# Designing a minibinder around a loop tryptophan of PmoA

A tryptophan in a loop of the target, methane oxygenase PmoA from Bacillales, sat at the centre of the modelled binding site. A 77-residue minibinder faced this loop with two helices.

Target sequence: MELITTHDQNKAMWTVISGGRTLLEYVYGEEDDPNPSFRIARTAAGHDIALYRPWDHPWHTGLFFSWKYLNGLNFWESMYHGKRNVAVTRAFTEETSGRKGFKQHIDYVTHAGDILLHEERRVAIESLNHNGYVIHWEGDFSTEGDKVILDRTEVGIETPWGGYAGLSCRLPRTFLGPVITTDQGETTAEEAHNRAFSWCDYTGRIDGFVERPYAGVCIMSHPLNLRHPSPMLTYDYKDMQFLQAAFLQEAPLVLNARELLRLRYALYVHDGKLDPQYLANLYSTLFIRDMTKD

Starting binder sequence: MSKYASERDRVLQKAADLGLKVFADDLDDPEIDFMYYYAGMYDVADYVDAGEELSDEEIAEIFLEGKERVKERRRRQ

Predicted structure:
């Protein structure tokens, strides 16, 4: 499909359009919440796969990346904390030649004004066919000059819901009967939750249509990522559907001065229910075949 | 599609705005404090599902009760 992009610098908003329909809307400077996110993400057929600031979790900003704790400071729920710690965009450069996308410099700034962490974010959109497109997502993380402890809420008896931080998709409540498809086969959200996969697809039937068409999103972790295959969070609750590559689920990470943490992902946004073999072939094409060529 | 999927979602989103204001005042331990946000929000949802109409004041009181329970637990520890 043909992709048209626009960038409104005054609104801090980057938009991807196909066939007169907005597929993606990336915001990185909202007055109420400067944390960057895809506030809108849609399949080619126009089905929403992201929900922005739902009542149950107002800090879920659609399709987004966030850390939980940086040196014990909360960056996940931060806009609703008396001590606001935020991901602030310092630079945003749209890429229009080749794949449409952007490069973004992000500082993780504490409530006291200190910068703890730098991120160089690169996002590129690849149109594959009439039914789907890929969001390439890469983040390079480094410290301001001292170590940073990246951490989560540890999973335990009193915190069975812990482990979250990383690349996330908050799905709309219109997703019915979700099916989880992984590199280990088709399964349920309950069985997949907290298990490690190279890729994890979250597909459901879309309420509000007689035919209830399938739509979904697949998070793919690059084989060279630290802690690959990635733990995945797969929630299917009455009011909350959620998919995350939970990089820190099992343990915190100490990022020392002059170290670089590179995390590379792909998200396949698609119409239809996809066979595991199709997704496995796509994963291989995106991450395995290109590595062997280099 | 509408901004809100249902009248239920519209009512609960407005309640969330009130609850977040109440919740934010004493965030010394954000993990514990957010536990009571969830409880308060789902308590409101239960009332709405039962057909109750809650005033803004009643919604705020539900969240204030949750906040006070966190403060009491901290004092006992």

In the starting design, binder residues Asp9, Leu12, Gln13 and Ala16 on the first helix, and Tyr37 and Met41 on the second, surrounded that tryptophan, Trp55. All structures and binding changes were computed from each variant's predicted interface, and none was measured.

## Round 1

The first mutation was isoleucine in place of binder Gln13, which lay against target Trp55 and hydrogen-bonded to its backbone. The variant was predicted to hold the target about as tightly as the starting design and was not kept. Isoleucine retained the packing without the hydrogen bond, suggesting that the bond contributed little.

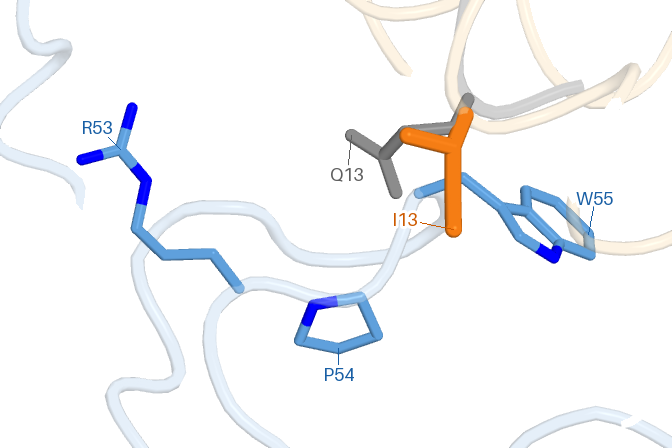
Isoleucine (orange) in place of binder Gln13 (gray), with target Arg53, Pro54 and Trp55 in blue. These views use one predicted model apiece and draw its polar contacts as dashes; the discussion ignores those that don't recur across predictions.

## Round 2

Methionine went in place of Ala45, a second-helix residue that only grazed target Trp55. Predicted binding went down, and alanine stayed. No reliable pose emerged; the long side chain may have lacked room.

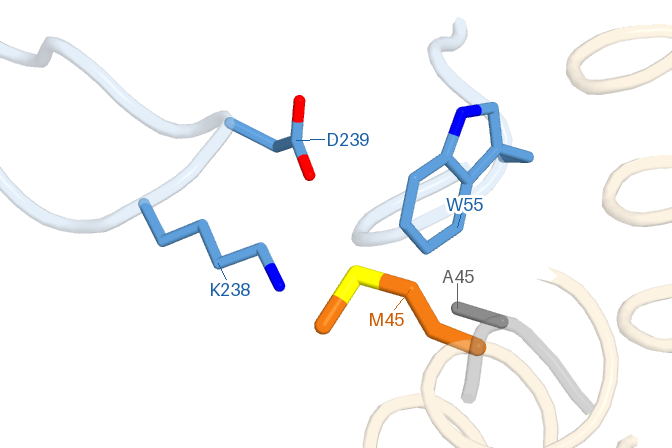
Methionine in place of binder Ala45, with target Trp55, Lys238 and Asp239.

## Round 3

Glycine was tried in place of Leu20, which reached from the binder's first helix to target Pro58 and Tyr80. The computed verdict was much poorer binding, so leucine remained. The binder could not be placed with confidence. Glycine removes a hydrophobic contact and tends to loosen helices, and either could have mattered.

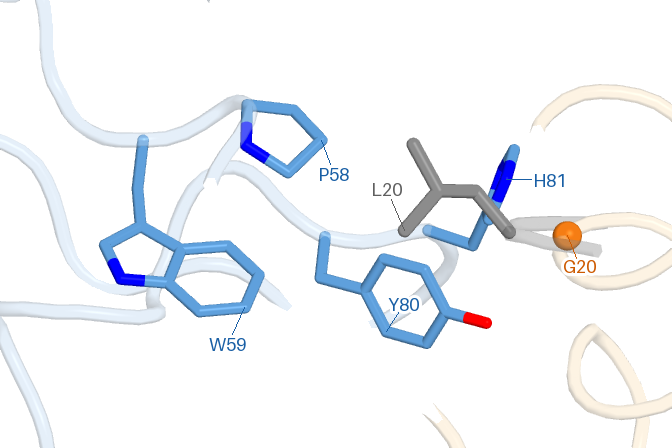
Glycine in place of binder Leu20, with target Pro58, Trp59, Tyr80 and His81.

## Round 4

Tryptophan went in place of binder Met41, which rested on target Trp55. The interaction was expected to weaken sharply, and the mutation was dropped. The pose was uncertain, but a rigid double ring was probably too bulky for the space methionine had filled.

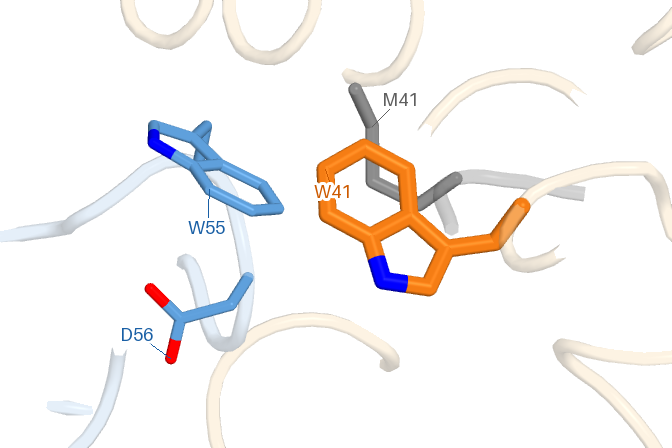
Tryptophan in place of binder Met41, overlaid on the earlier pose, with target Trp55 and Asp56.

## Round 5

Next came lysine in place of binder Leu20, the neighbour of target Pro58 and Tyr80. Under this mutation, modelled binding was worse, and leucine stayed. No dependable pose resulted. A charged tip plausibly suited those rings less well than a nonpolar one.

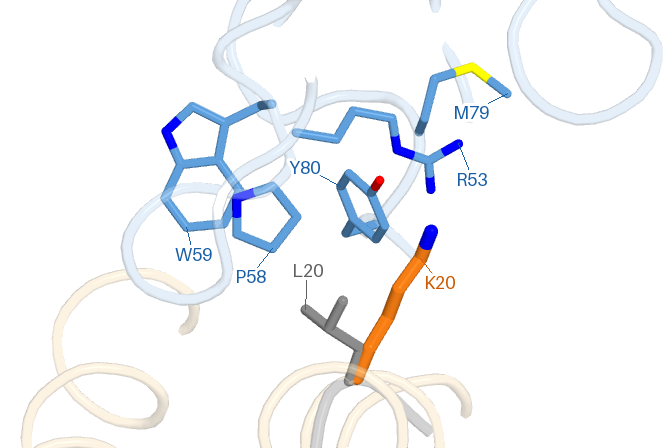
Lysine in place of binder Leu20, overlaid on the earlier pose, with target Pro58, Met79 and Tyr80.

## Round 6

Phenylalanine went in place of binder Leu12, which packed against target Trp55. Predicted affinity was lower, and the variant was set aside. Its placement was unclear, though a stiff ring may have fitted poorly beside the tryptophan.

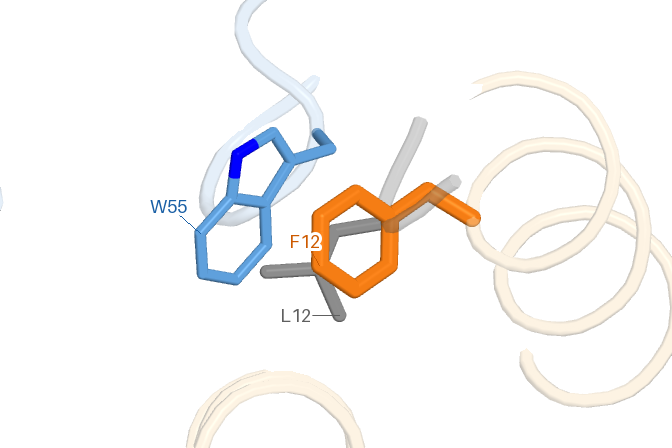
Phenylalanine in place of binder Leu12, with target Trp55.

## Round 7

Methionine was then tried in place of Leu12, at the same contact with target Trp55. The binder was predicted to hold on about as tightly as the best design so far, which stayed unchanged. Methionine still touched Trp55, although binder Gln13 lost its hydrogen bond to the target backbone. A flexible nonpolar chain appeared to be an adequate substitute.

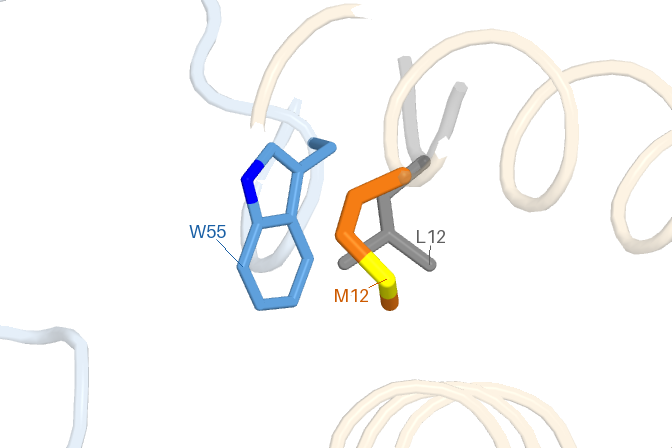
Methionine in place of binder Leu12, with target Trp55.

## Round 8

Glutamine went in place of binder Tyr37, which hydrogen-bonded to the backbone of target Trp55 and leaned on Pro58 and Trp59. Predicted binding stayed about level, and tyrosine was retained.

In a shifted pose, Gln37 hydrogen-bonded to target His57 and the Asp56 backbone, and packed against His57 and Trp59. Binder Tyr36 took over the contacts with the Trp55 backbone and Pro58, and binder Asp33 met target Glu77. These gains may have offset binder Phe34 leaving target Trp59 and Glu77, and binder Tyr38 leaving His57.

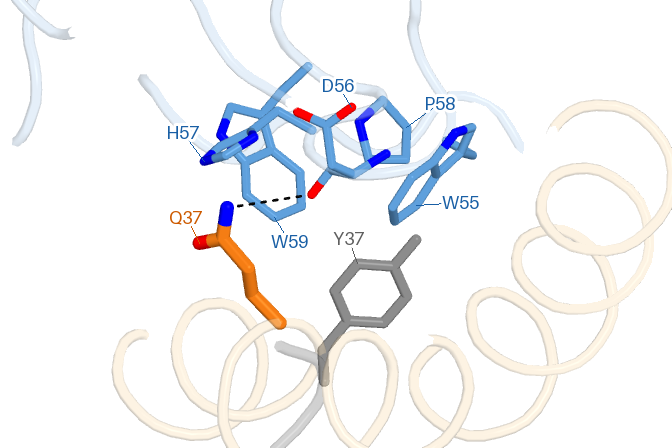
Glutamine in place of binder Tyr37, with target Trp55 through Trp59.

## Round 9

Isoleucine went in place of binder Met41, which lay against target Trp55. The computed verdict was improved binding, making this the best design so far. Ile41 kept the Trp55 contact, and binder Gln13 gained one with target Pro54. The compact, branched side chain probably seated the tryptophan more snugly.

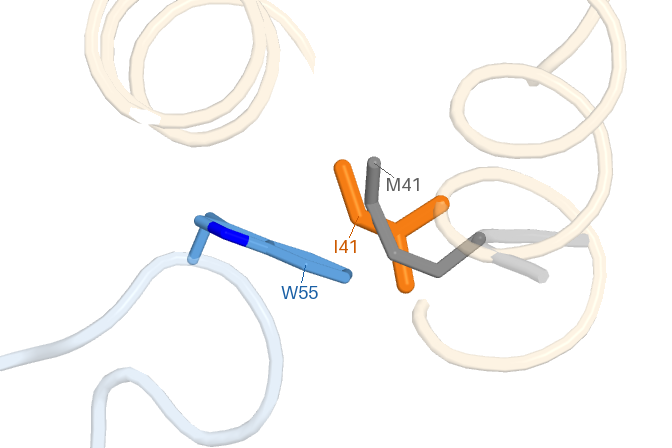
Isoleucine in place of binder Met41, with target Trp55.

## Round 10

Phenylalanine was tried in place of binder Gln13, which now hydrogen-bonded to the target backbone at Arg53 and Trp55 and touched Pro54 and Trp55. The interaction was expected to weaken, so glutamine stayed. The ring kept the packing but neither hydrogen bond. Binder Met35 reached target Trp161, while binder Asp9 lost its salt bridge to target Arg173. Together, the polar losses may have outweighed the added packing.

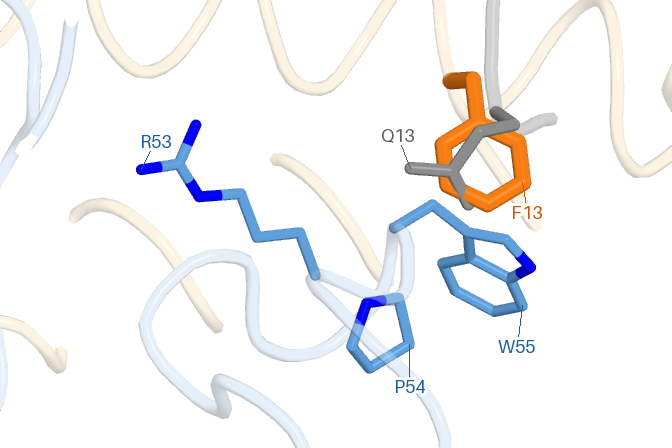
Phenylalanine in place of binder Gln13, with target Arg53, Pro54 and Trp55.

## Round 11

Phenylalanine went in place of binder Ile41, beside target Trp55. Under this mutation, predicted binding was far worse, and isoleucine remained. No trustworthy pose was found. As with tryptophan here, an aromatic ring seemed too large.

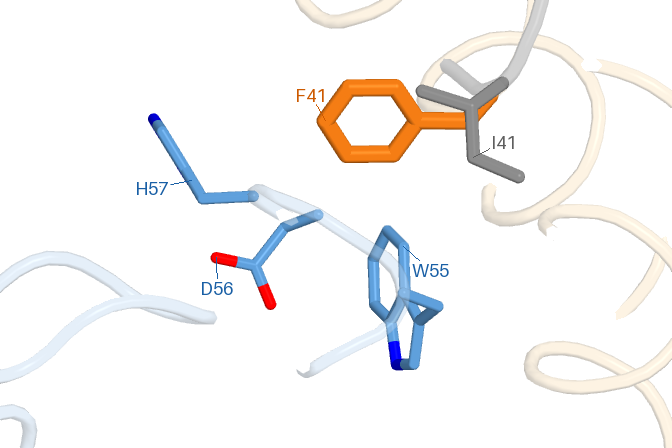
Phenylalanine in place of binder Ile41, overlaid on the earlier pose, with target Trp55, Asp56 and His57.

## Round 12

Glycine was tried in place of binder Ala45, which had no consistent target contact at this stage. Computed affinity was lower, and alanine was kept. Glycine made no steady contact either, but the pose moved. Binder Ala5 met target Arg173, and binder Tyr38 hydrogen-bonded to the backbone of target Asp56. Meanwhile, binder Arg8 left target Lys238 and Asp239, and binder Gln13 stopped packing against Trp55. A more flexible second helix could have been responsible.

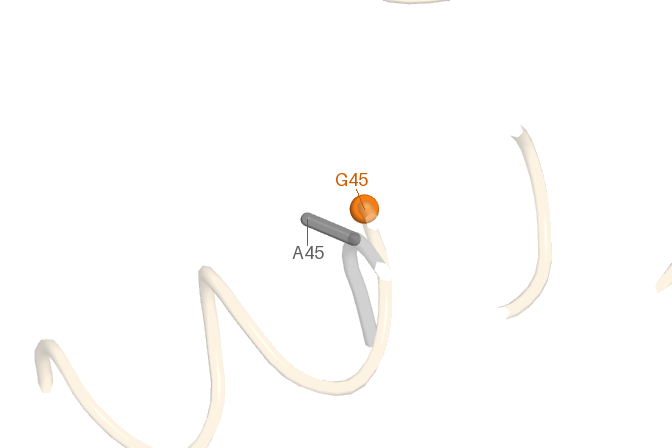
Glycine in place of binder Ala45, with the old binder overlaid on the new pose and no target residue near enough to draw.

## Round 13

Phenylalanine went in place of binder Leu20, then resting on target Pro58 and Met79. The variant was predicted to hold on far more loosely than the best design so far and was discarded. Its pose was unresolved. Alongside glycine and lysine, this suggested that leucine's shape mattered as well as its hydrophobicity.

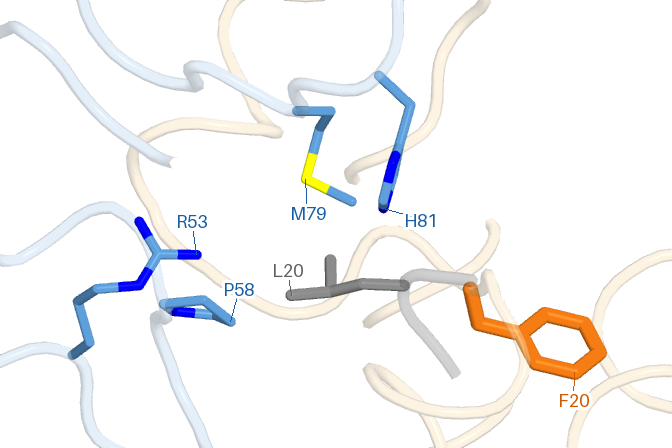
Phenylalanine in place of binder Leu20, overlaid on the earlier pose, with target Arg53, Pro58, Met79 and His81.

## Round 14

Leucine was tried in place of Tyr38, a second-helix residue that hydrogen-bonded to target His57 and packed against His57 and Trp59. Predicted binding went up, and Leu38 joined Ile41 in the best design so far. Leucine kept both packing contacts without the hydrogen bond, while binder Gln13 and Ala24 lost touch with target Pro54 and His81, respectively. The contacts alone did not explain the gain.

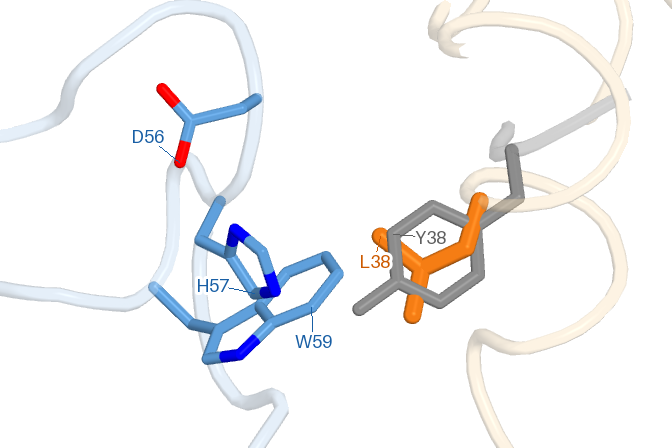
Leucine in place of binder Tyr38, with target Asp56, His57 and Trp59.

## Round 15

Two binder mutations came together: tyrosine in place of Gln13 and arginine in place of Ala16. Both old residues touched target Trp55. The interaction was expected to strengthen, and the pair was carried forward.

Tyr13 packed against target Pro54 and Trp55 and hydrogen-bonded to Arg173. Arg16 lay along target Trp55 and Pro58 and hydrogen-bonded to the Arg53 backbone, despite that residue's nearby positive charge. Binder Leu20 also regained target Tyr80. Broader coverage of the loop probably helped, but neither mutation could be credited alone.

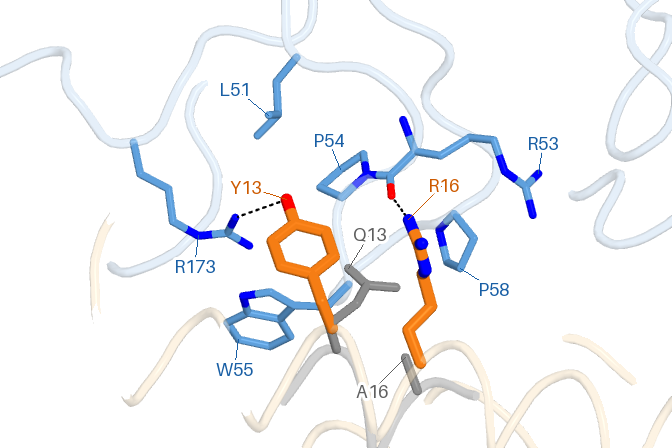
Tyrosine in place of binder Gln13 and arginine in place of Ala16, with target Arg53, Pro54, Trp55, Pro58 and Arg173.

## Round 16

Phenylalanine went in place of binder Arg16, together with glutamate in place of Asp49 on the second helix. Arg16 had contacted target Arg53, Trp55 and Pro58, while Asp49 formed a salt bridge with target Lys238. Under this pair, modelled binding was far worse, and neither was kept. No reliable pose remained. Losing arginine's hydrogen bond to the backbone or lengthening the acidic side chain might have hurt, but the effects could not be separated.

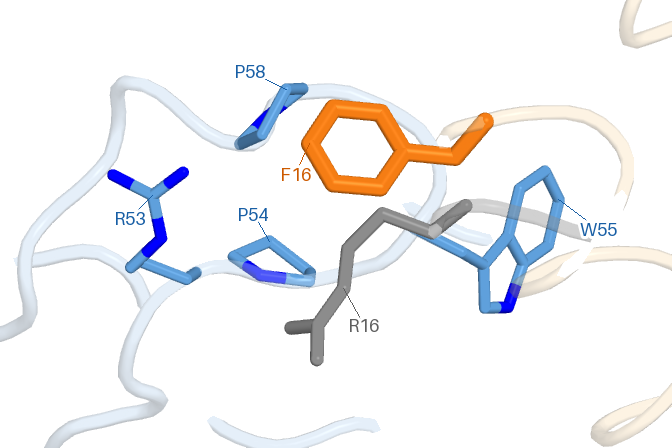
Phenylalanine in place of binder Arg16, with target Arg53, Pro54, Trp55 and Pro58.

## Round 17

Valine was tried in place of Asp33, a second-helix residue without a lasting target contact. Predicted affinity was much lower, and aspartate stayed. Valine also made no steady contact, yet the pose shifted. Binder Asp9 lost its hydrogen bond to target Trp55, binder Leu20 left target Tyr80, and binder Arg8 moved away from target Lys238. The effect was probably indirect, perhaps because valine fits helices poorly.

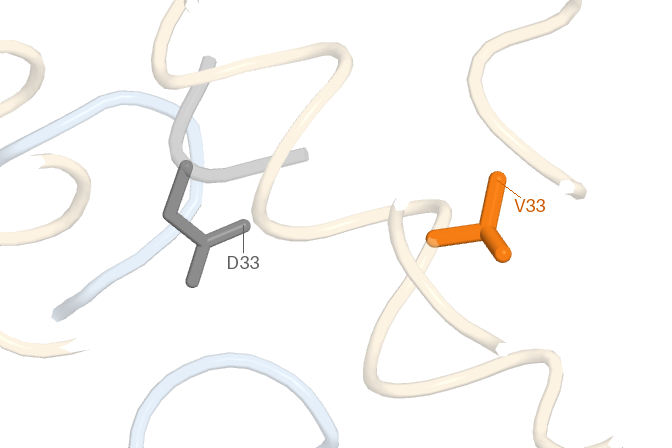
Valine in place of binder Asp33, with the old binder overlaid on the new pose and no target residue near enough to draw.

## The best design overall

The design from round 15 ranked highest, with a confidently modelled interface and far better predicted binding than the start. It carried tyrosine in place of Gln13, arginine in place of Ala16, leucine in place of Tyr38 and isoleucine in place of Met41.

Final binder sequence: MSKYASERDRVLYKARDLGLKVFADDLDDPEIDFMYYLAGIYDVADYVDAGEELSDEEIAEIFLEGKERVKERRRRQ

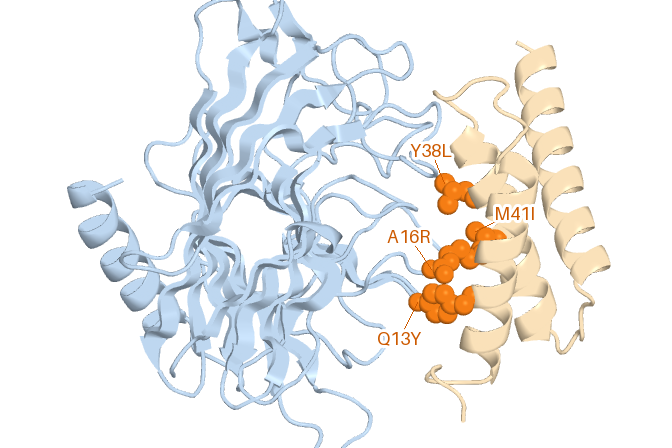
The final complex, with the target pale blue, the binder pale orange and the side chains that differ from the start as orange spheres.

## What this target wants from a binder

The predictions favored enclosing target Trp55 with aliphatic side chains: isoleucine at binder position 41, leucine or methionine at 12, and a small alanine at 45. Binder Asp9 added a hydrogen bond to the tryptophan, and Tyr13 with Arg16, favored as a pair, combined packing with hydrogen bonds around it.

Further along the site, the predictions preferred leucine at binder position 20, against target Pro58, Met79 and Tyr80, and at 38, against target His57 and Trp59. Binder Phe34 and Tyr37 also covered Trp59, although glutamine was tolerated at 37. Binder Arg8 and Asp49 formed salt bridges with target Asp239 and Lys238, respectively, but neither was mutated alone.

The predictions argued against aromatic rings at binder positions 12, 20 and 41, glycine at 20 or 45, lysine at 20, methionine at 45, phenylalanine at 13, and phenylalanine at 16 combined with glutamate at 49. They also favored keeping aspartate over valine at 33, even without a steady contact with the target.